# Fitting a nanobody to a RelE/ParE family toxin

Near the end of the target's chain, a glutamate sits on a helix with an arginine and a tyrosine from the binder reaching toward it. The target is a bacterial RelE/ParE family toxin from a type II toxin-antitoxin system, and the binder is a 126-residue nanobody. All structures and outcomes here are computed, not measured in the lab.

Target: MEFIEFSHFAKNLSLLGDDDEYLDLQLHLMERPESGAVIPGSGGLRKLRWAGSGRGKRGGLRLIYYYVTAEGQILLLHLYAKNEMEDLDSQMTRQLKQLVTEHLV

Starting nanobody: EVQLVESGGGLVQPGGSLRLSCAASGRDISFYMMAWFRQAPGQEREFVAGINSADDTTLYADSVRGRFTNSRDNSKNTLYLQMNSLRAEDTAVYYCAADIPLVRRSIATESNYRYWGQGTLVTVSS

Structure prediction before any mutation:
Amino acid sequence: MEFIEFSHFAKNLSLLGDDDEYLDLQLHLMERPESGAVIPGSGGLRKLRWAGSGRGKRGGLRLIYYYVTAEGQILLLHLYAKNEMEDLDSQMTRQLKQLVTEHLV
Amino acid sequence: EVQLVESGGGLVQPGGSLRLSCAASGRDISFYMMAWFRQAPGQEREFVAGINSADDTTLYADSVRGRFTNSRDNSKNTLYLQMNSLRAEDTAVYYCAADIPLVRRSIATESNYRYWGQGTLVTVSS
């Protein structure tokens, strides 16, 4: 399994608190790459609600990602706290879909 | 697809200033990494300045640090390069480039960019 970090995801990586929490998220996705719900109309973007492994500073995170099944890749697109942004708005979804499309070409 | 159009090049005296613009269309540049490259006659294309898509901080080539300022106006979907204290060795065609911002992609590496403008000529001559 290969993780491809987009800059928008990486700028918020500190929300996970530490490297052990990020490792736990990665291990979860390696085991359950389709656990995030597909966002309707997004071309296959998935939203995973991350409650925390019990070690992080903050639960209630949302990960937006794309699973490239043929390549064994997970595109880590965006990470945010539900309180900072209630829901991913339609403009952000459209932009992330566009970036994935261009990545896959 | 991102379309990039550079402008603002011209003839300038040593010590003078120019401001280059790179107008983007088709996509919102706040979601892209972007950079300026330049190519002097008979030379390989070289990195000048790049901008981090996440926080708008800029990386500069050593040869231009302190003289050039790279900035982005997301409301105008435009990247700028303010060039001050110009020297004869700054004479080149300047290119704007963009691609999706991956952590593994160095913003200073030419081969990491798929989208390029046509270039704008800057001539620094007395």

Numbering runs sequentially along each chain, with no antibody scheme. That glutamate is Glu102, and the nanobody's CDR1 loop lies against its helix. CDR2 meets the toxin's Lys11, while CDR3 touches both the helix and the stretch from Glu2 to Ser7. Each variant is built on the working design, the best so far.

## T57S

The binder's Thr57, in CDR2, has no lasting contact with the toxin. T57S leaves the predicted hold looser than in the working design. The variant cannot be placed reliably, and the contacts don't explain why losing a methyl group matters.

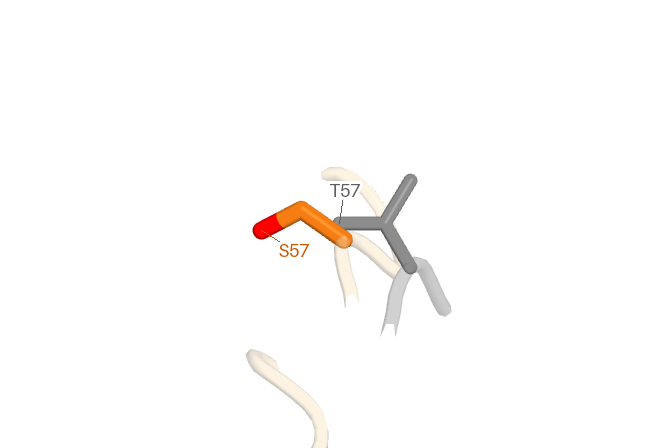
T57S, with the old side chain gray and the new one orange; target residues, blue in other close-ups, are too distant to appear. Here and below, any dashes link polar atoms that lie close in one sampled model; only those that persist from model to model count as bonds in the text.

## Y32F

In CDR1, Tyr32 rests on the toxin's Leu99 and Glu102 and hydrogen-bonds to the latter. In the Y32F variant, predicted recognition is about equal to that of the working design, which keeps tyrosine. The binder adopts a different pose, with Phe32 against the toxin's Leu23, so the tie does not show that the hydroxyl is dispensable in the original pose.

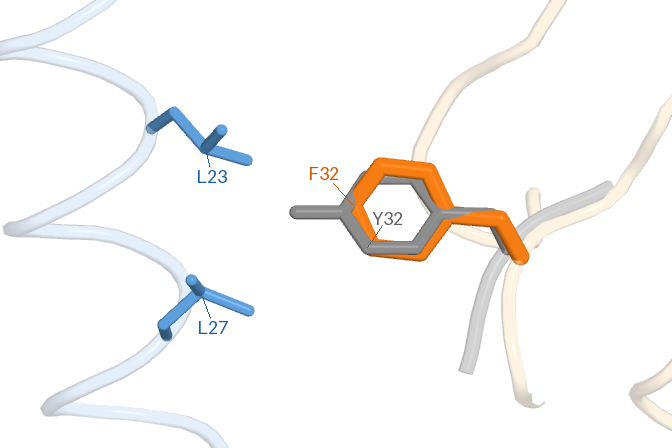
Y32F near target Leu23 and Leu27, with the old binder laid onto the new pose.

## P101L and R104H

In CDR3, Pro101 lies against the toxin's Ser7 and makes backbone hydrogen bonds to it, while Arg104 forms a salt bridge with the toxin's Glu2. Together, P101L and R104H push predicted binding downward. No clear pose emerges. Leucine may crowd the backbone pairing and histidine is mostly uncharged, but their effects cannot be separated.

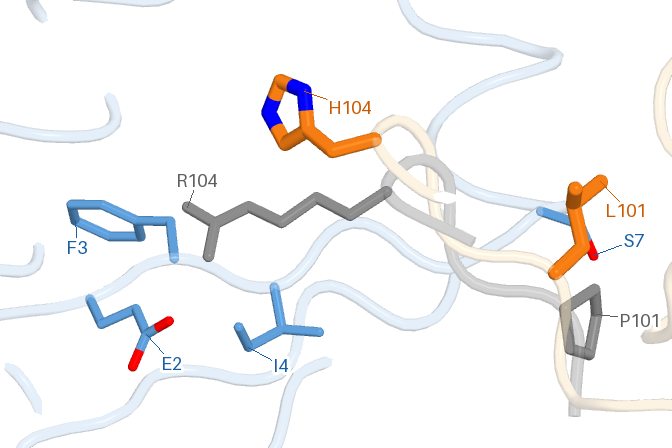
P101L and R104H beside target Glu2, Phe3, Ile4 and Ser7.

## A54Q

Ala54, in CDR2, touches the toxin's Lys11. Modeling suggests that A54Q loosens binding relative to the working design. The variant's placement is uncertain; glutamine may need more room than this spot offers.

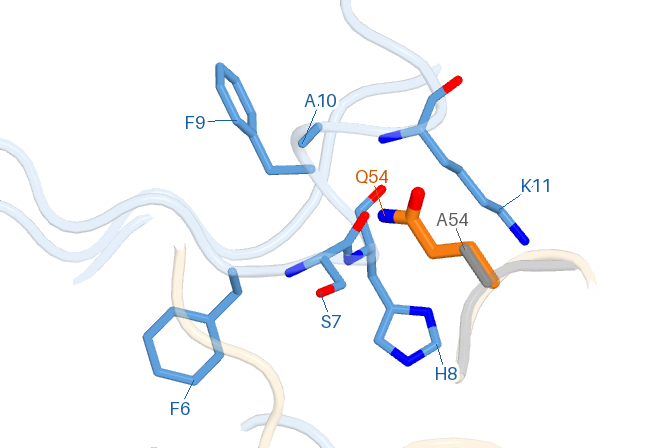
A54Q laid onto the earlier pose, beside target residues Phe6 through Lys11.

## Y32H

The binder's Tyr32 contacts the toxin's Leu99 and Glu102. Once Y32H is introduced, the predicted interaction weakens, and no dependable pose remains. Since phenylalanine roughly ties with tyrosine, the problem may be histidine's smaller, more polar ring.

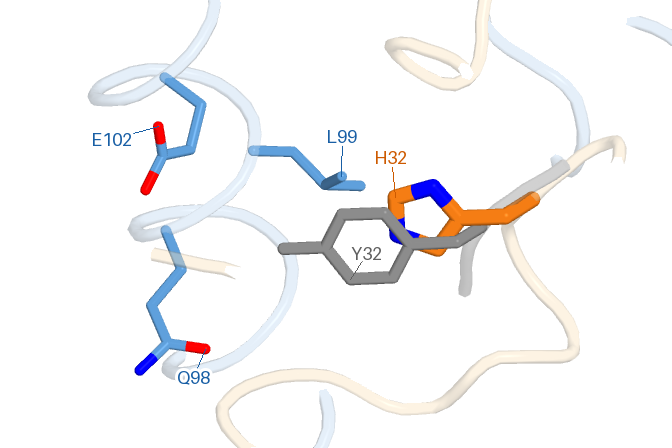
Y32H with target Gln98, Leu99 and Glu102.

## I100A

CDR3's Ile100 nestles among the toxin's Phe6, Leu99 and His103. Predicted affinity for the I100A variant goes down. The complex is poorly defined, probably because alanine is too short to fill this largely hydrophobic space.

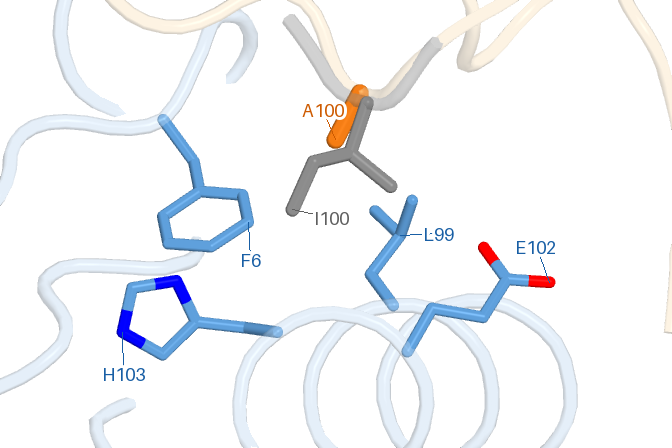
I100A among target Phe6, Leu99, Glu102 and His103.

## D28S

Asp28, in CDR1, only grazes the toxin's Gln91 and Gln95. D28S leaves the binder with a looser predicted hold and no settled position. Such faint contacts offer little explanation.

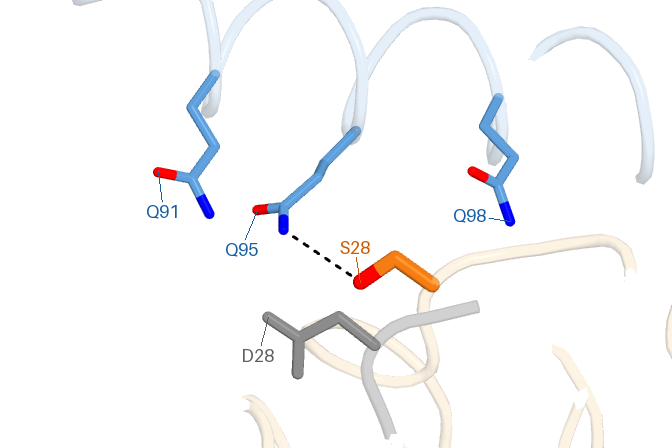
D28S near target Gln91, Gln95 and Gln98.

## F31W

CDR1's Phe31 sits against the toxin's His8, Met92, Gln95 and Leu99. In the F31W variant, predicted recognition improves, making this the working design.

Trp31 keeps those neighbors and also reaches the toxin's Leu96, while the binder's Ile100 picks up contact with Glu102. The larger ring likely covers more of the helix's hydrophobic face.

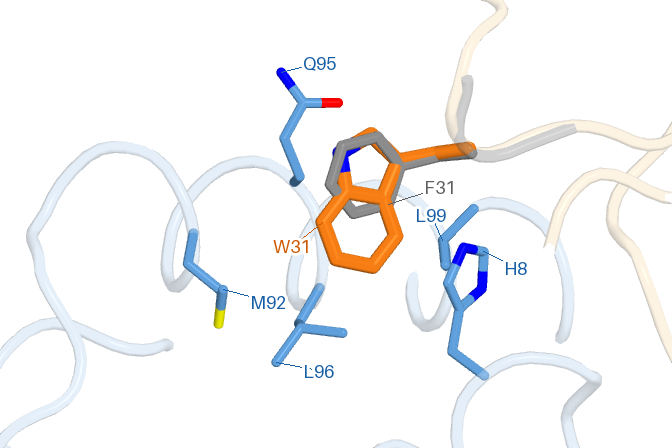
F31W with target His8, Met92, Gln95, Leu96 and Leu99.

## S53A

Ser53, in CDR2, brushes the toxin's Ser7 and His8. S53A pushes predicted binding upward and joins F31W in the working design.

Ala53 touches the same residues just as lightly, though the binder's Pro101 now meets the toxin's Leu99. Removing a hydroxyl with no good partner may help, but the local contacts don't establish a cause.

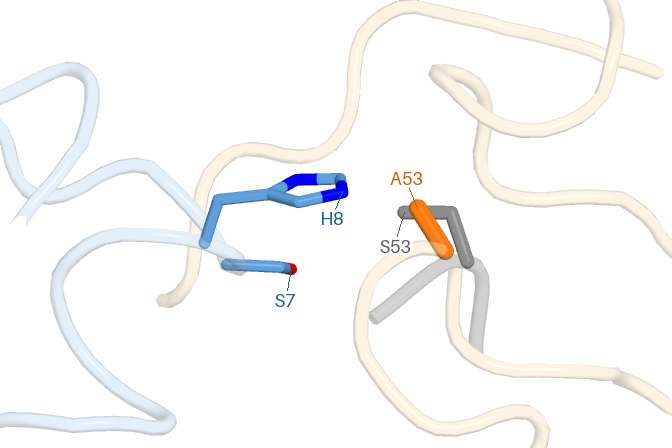
S53A next to target Ser7 and His8.

## L102I

CDR3's Leu102 lies across the toxin's Ile4 and Phe6. The modeled complex suggests that L102I hardly changes binding, so leucine stays. Isoleucine keeps both contacts, although the binder's Trp31 loses touch with Leu99. This hydrophobic patch seems to accept either shape.

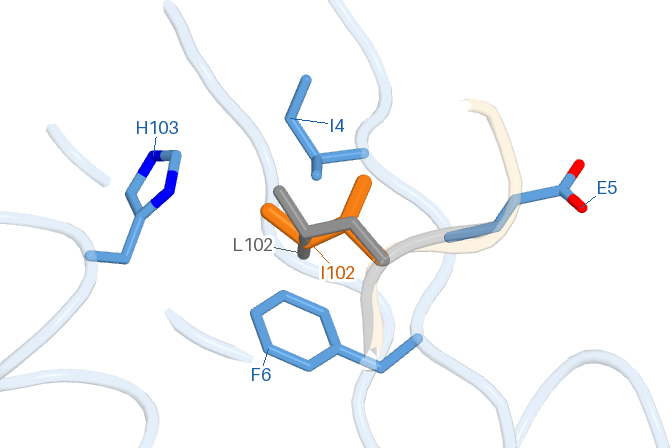
L102I with target Ile4, Glu5, Phe6 and His103.

## R114H

Late in CDR3, Arg114 leans on the toxin's Glu102 and hydrogen-bonds to its backbone. Once R114H is introduced, the predicted interaction weakens sharply. His114 makes no consistent contact with the toxin. It probably lacks the reach for that bond, as well as the positive charge that suits an acidic neighbor.

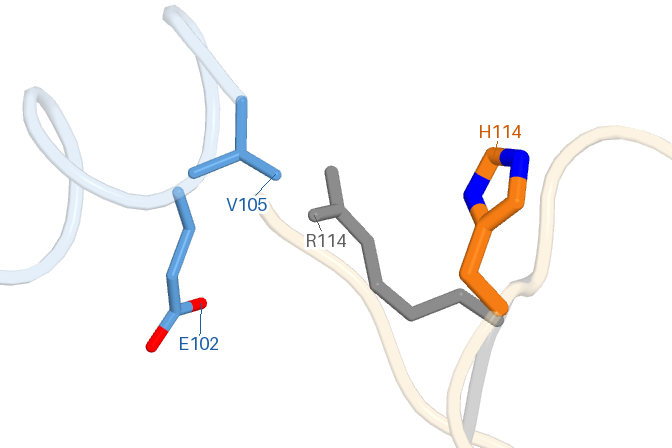
R114H near target Glu102 and Val105.

## A54Y and P101V

CDR2's Ala54 now fits against the toxin's Ser7, His8 and Lys11, with a backbone hydrogen bond to Lys11. CDR3's Pro101 touches Phe6, Ser7 and Leu99 and keeps its bonds to Ser7. Predicted affinity for the variant with A54Y and P101V goes down steeply.

No trustworthy pose results. Tyrosine may overfill a snug spot, and branched valine may distort the loop; either or both could be responsible.

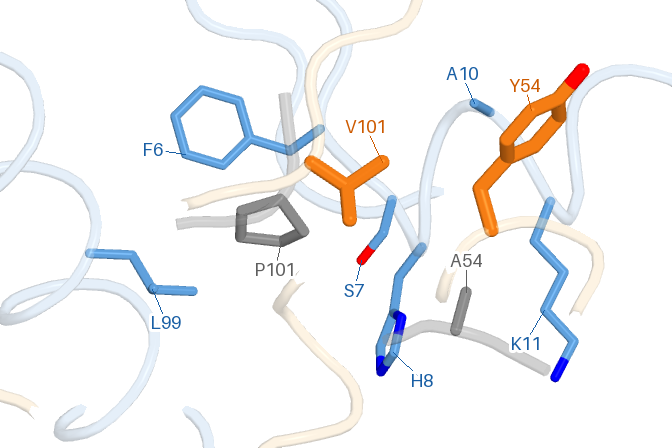
A54Y and P101V with target Phe6, Ser7, His8, Ala10, Lys11 and Leu99.

## A53D and V103P

CDR2's Ala53 skims the toxin's Ser7 and His8, while CDR3's Val103 rests on the strand residue Glu5 and pairs with it backbone to backbone. A53D with V103P leaves the predicted hold far looser.

The binder's position becomes unclear. Proline has no amide hydrogen to offer a strand, and aspartate may bring a charge into cramped surroundings, but neither is tested alone.

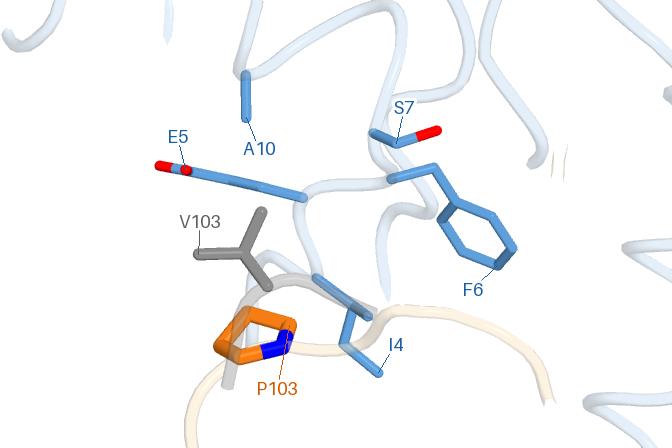
V103P beside target Ile4, Glu5, Phe6, Ser7 and Ala10.

## D28Y

The binder's Asp28 is still only just in reach of the toxin's Gln91 and Gln95. In the D28Y variant, predicted recognition is poorer than in the working design, even though Tyr28 settles against both glutamines. Serine also fares worse here, so aspartate may contribute through its charge or by shaping CDR1.

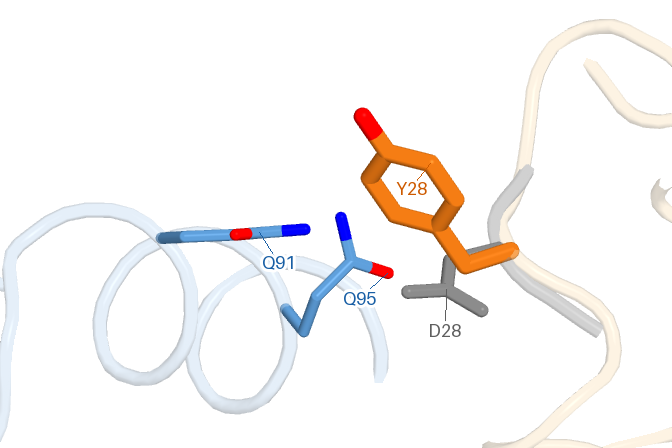
D28Y with target Gln91 and Gln95.

## W31T and R104H

The binder's Trp31 covers the toxin's His8, Met92, Gln95, Leu96 and Leu99, and Arg104 pairs with Glu2. W31T and R104H together push predicted binding far downward, leaving no convincing pose. Losing the broad ring is a plausible cause, though the arginine substitution may contribute.

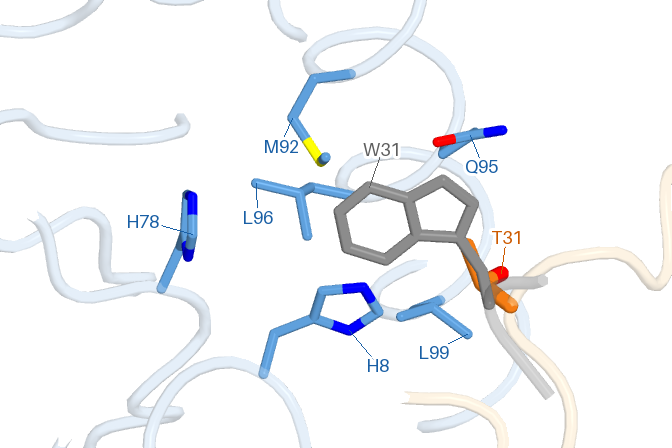
W31T among target His8, His78, Met92, Gln95, Leu96 and Leu99.

## P101G and V103A

In CDR3, Pro101 contacts the toxin's Phe6, Ser7 and Leu99, and Val103 contacts Glu5; both make backbone hydrogen bonds. The modeled complex suggests that P101G with V103A tightens binding, and both enter the working design.

Gly101 and Ala103 give up the packing but keep the backbone bonds to Ser7 and Glu5. New backbone hydrogen bonds link the binder's Leu102 to Ser7 and its Ser30 to His8. Meanwhile, Trp31 loses the toxin's Met92 and Gln95, and Arg104 loses its salt bridge. Smaller residues may let the loop lie more comfortably along the toxin's backbone, although neither substitution can be credited alone.

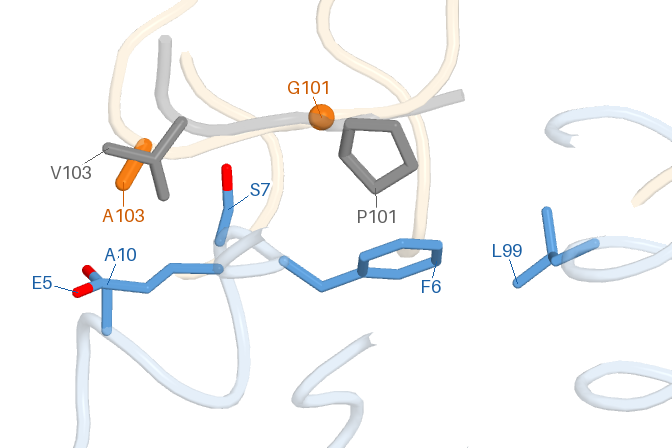
P101G and V103A with target Glu5, Phe6, Ser7, Ala10 and Leu99.

## W31F

The binder's Trp31 now touches the toxin's His8, Leu96 and Leu99. Once W31F restores the starting residue, the predicted interaction weakens, so tryptophan stays. Phe31 keeps His8 and Leu99 and regains Met92 and Gln95, but misses Leu96. Tryptophan thus beats phenylalanine in two backgrounds, suggesting that reaching Leu96 matters.

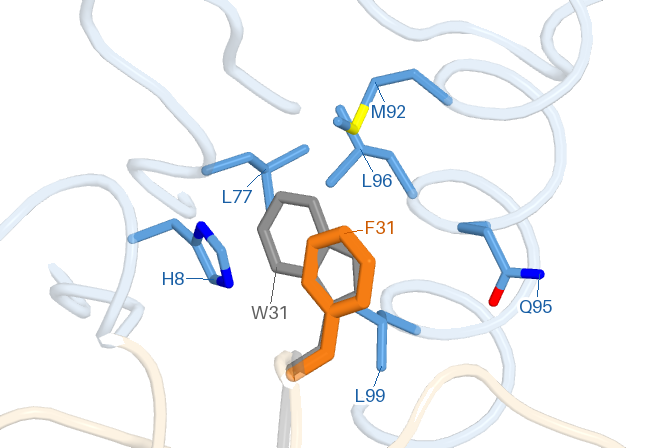
W31F among target His8, Leu77, Met92, Gln95, Leu96 and Leu99.

## F31W, S53A, P101G and V103A together

The best design carries these four substitutions. Its predicted binding is far better than that of the starting nanobody, and its interface is modeled with confidence.

Final nanobody: EVQLVESGGGLVQPGGSLRLSCAASGRDISWYMMAWFRQAPGQEREFVAGINAADDTTLYADSVRGRFTNSRDNSKNTLYLQMNSLRAEDTAVYYCAADIGLARRSIATESNYRYWGQGTLVTVSS

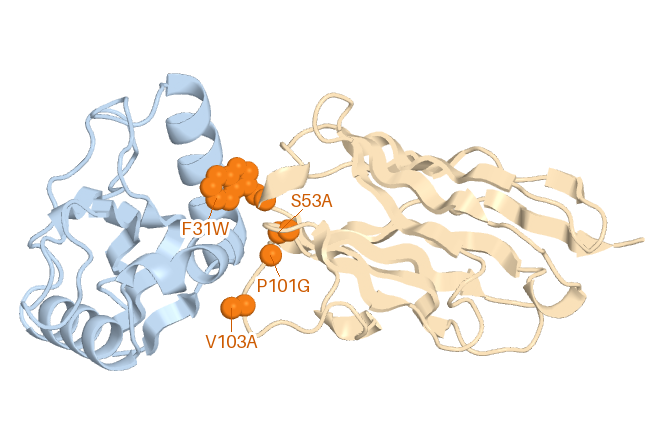
The final complex, with the target pale blue, the binder pale orange and side chains that differ from the start as orange spheres.

## What this toxin wants from a binder

The predictions favor a hydrophobic center. Tryptophan at binder position 31 covers the toxin's His8, Leu96 and Leu99, isoleucine at 100 bridges Phe6 and the helix, and leucine or isoleucine at 102 lies over Ile4 and Phe6.

Along the toxin's Glu5 to Lys11, they favor small side chains and backbone hydrogen bonds: alanines at binder positions 53 and 54, and glycine at 101 paired with alanine at 103. The salt bridge to the toxin's Glu2 appears optional.

Around the toxin's Glu102, they favor positive charge and hydrogen-bond donors. The binder's Arg27 supplies a salt bridge, Tyr32 and Tyr115 add hydrogen bonds, and Arg114 reaches the backbone, while the binder's Asp99 remains nearby as an untested like charge.

The predictions argue against shrinking binder residues 31 or 100, putting histidine at 32 or 114, enlarging 54, and swapping Asp28 for serine or tyrosine. On the weaker evidence of paired substitutions, they also disfavor aspartate at 53, leucine or valine at 101, and proline at 103.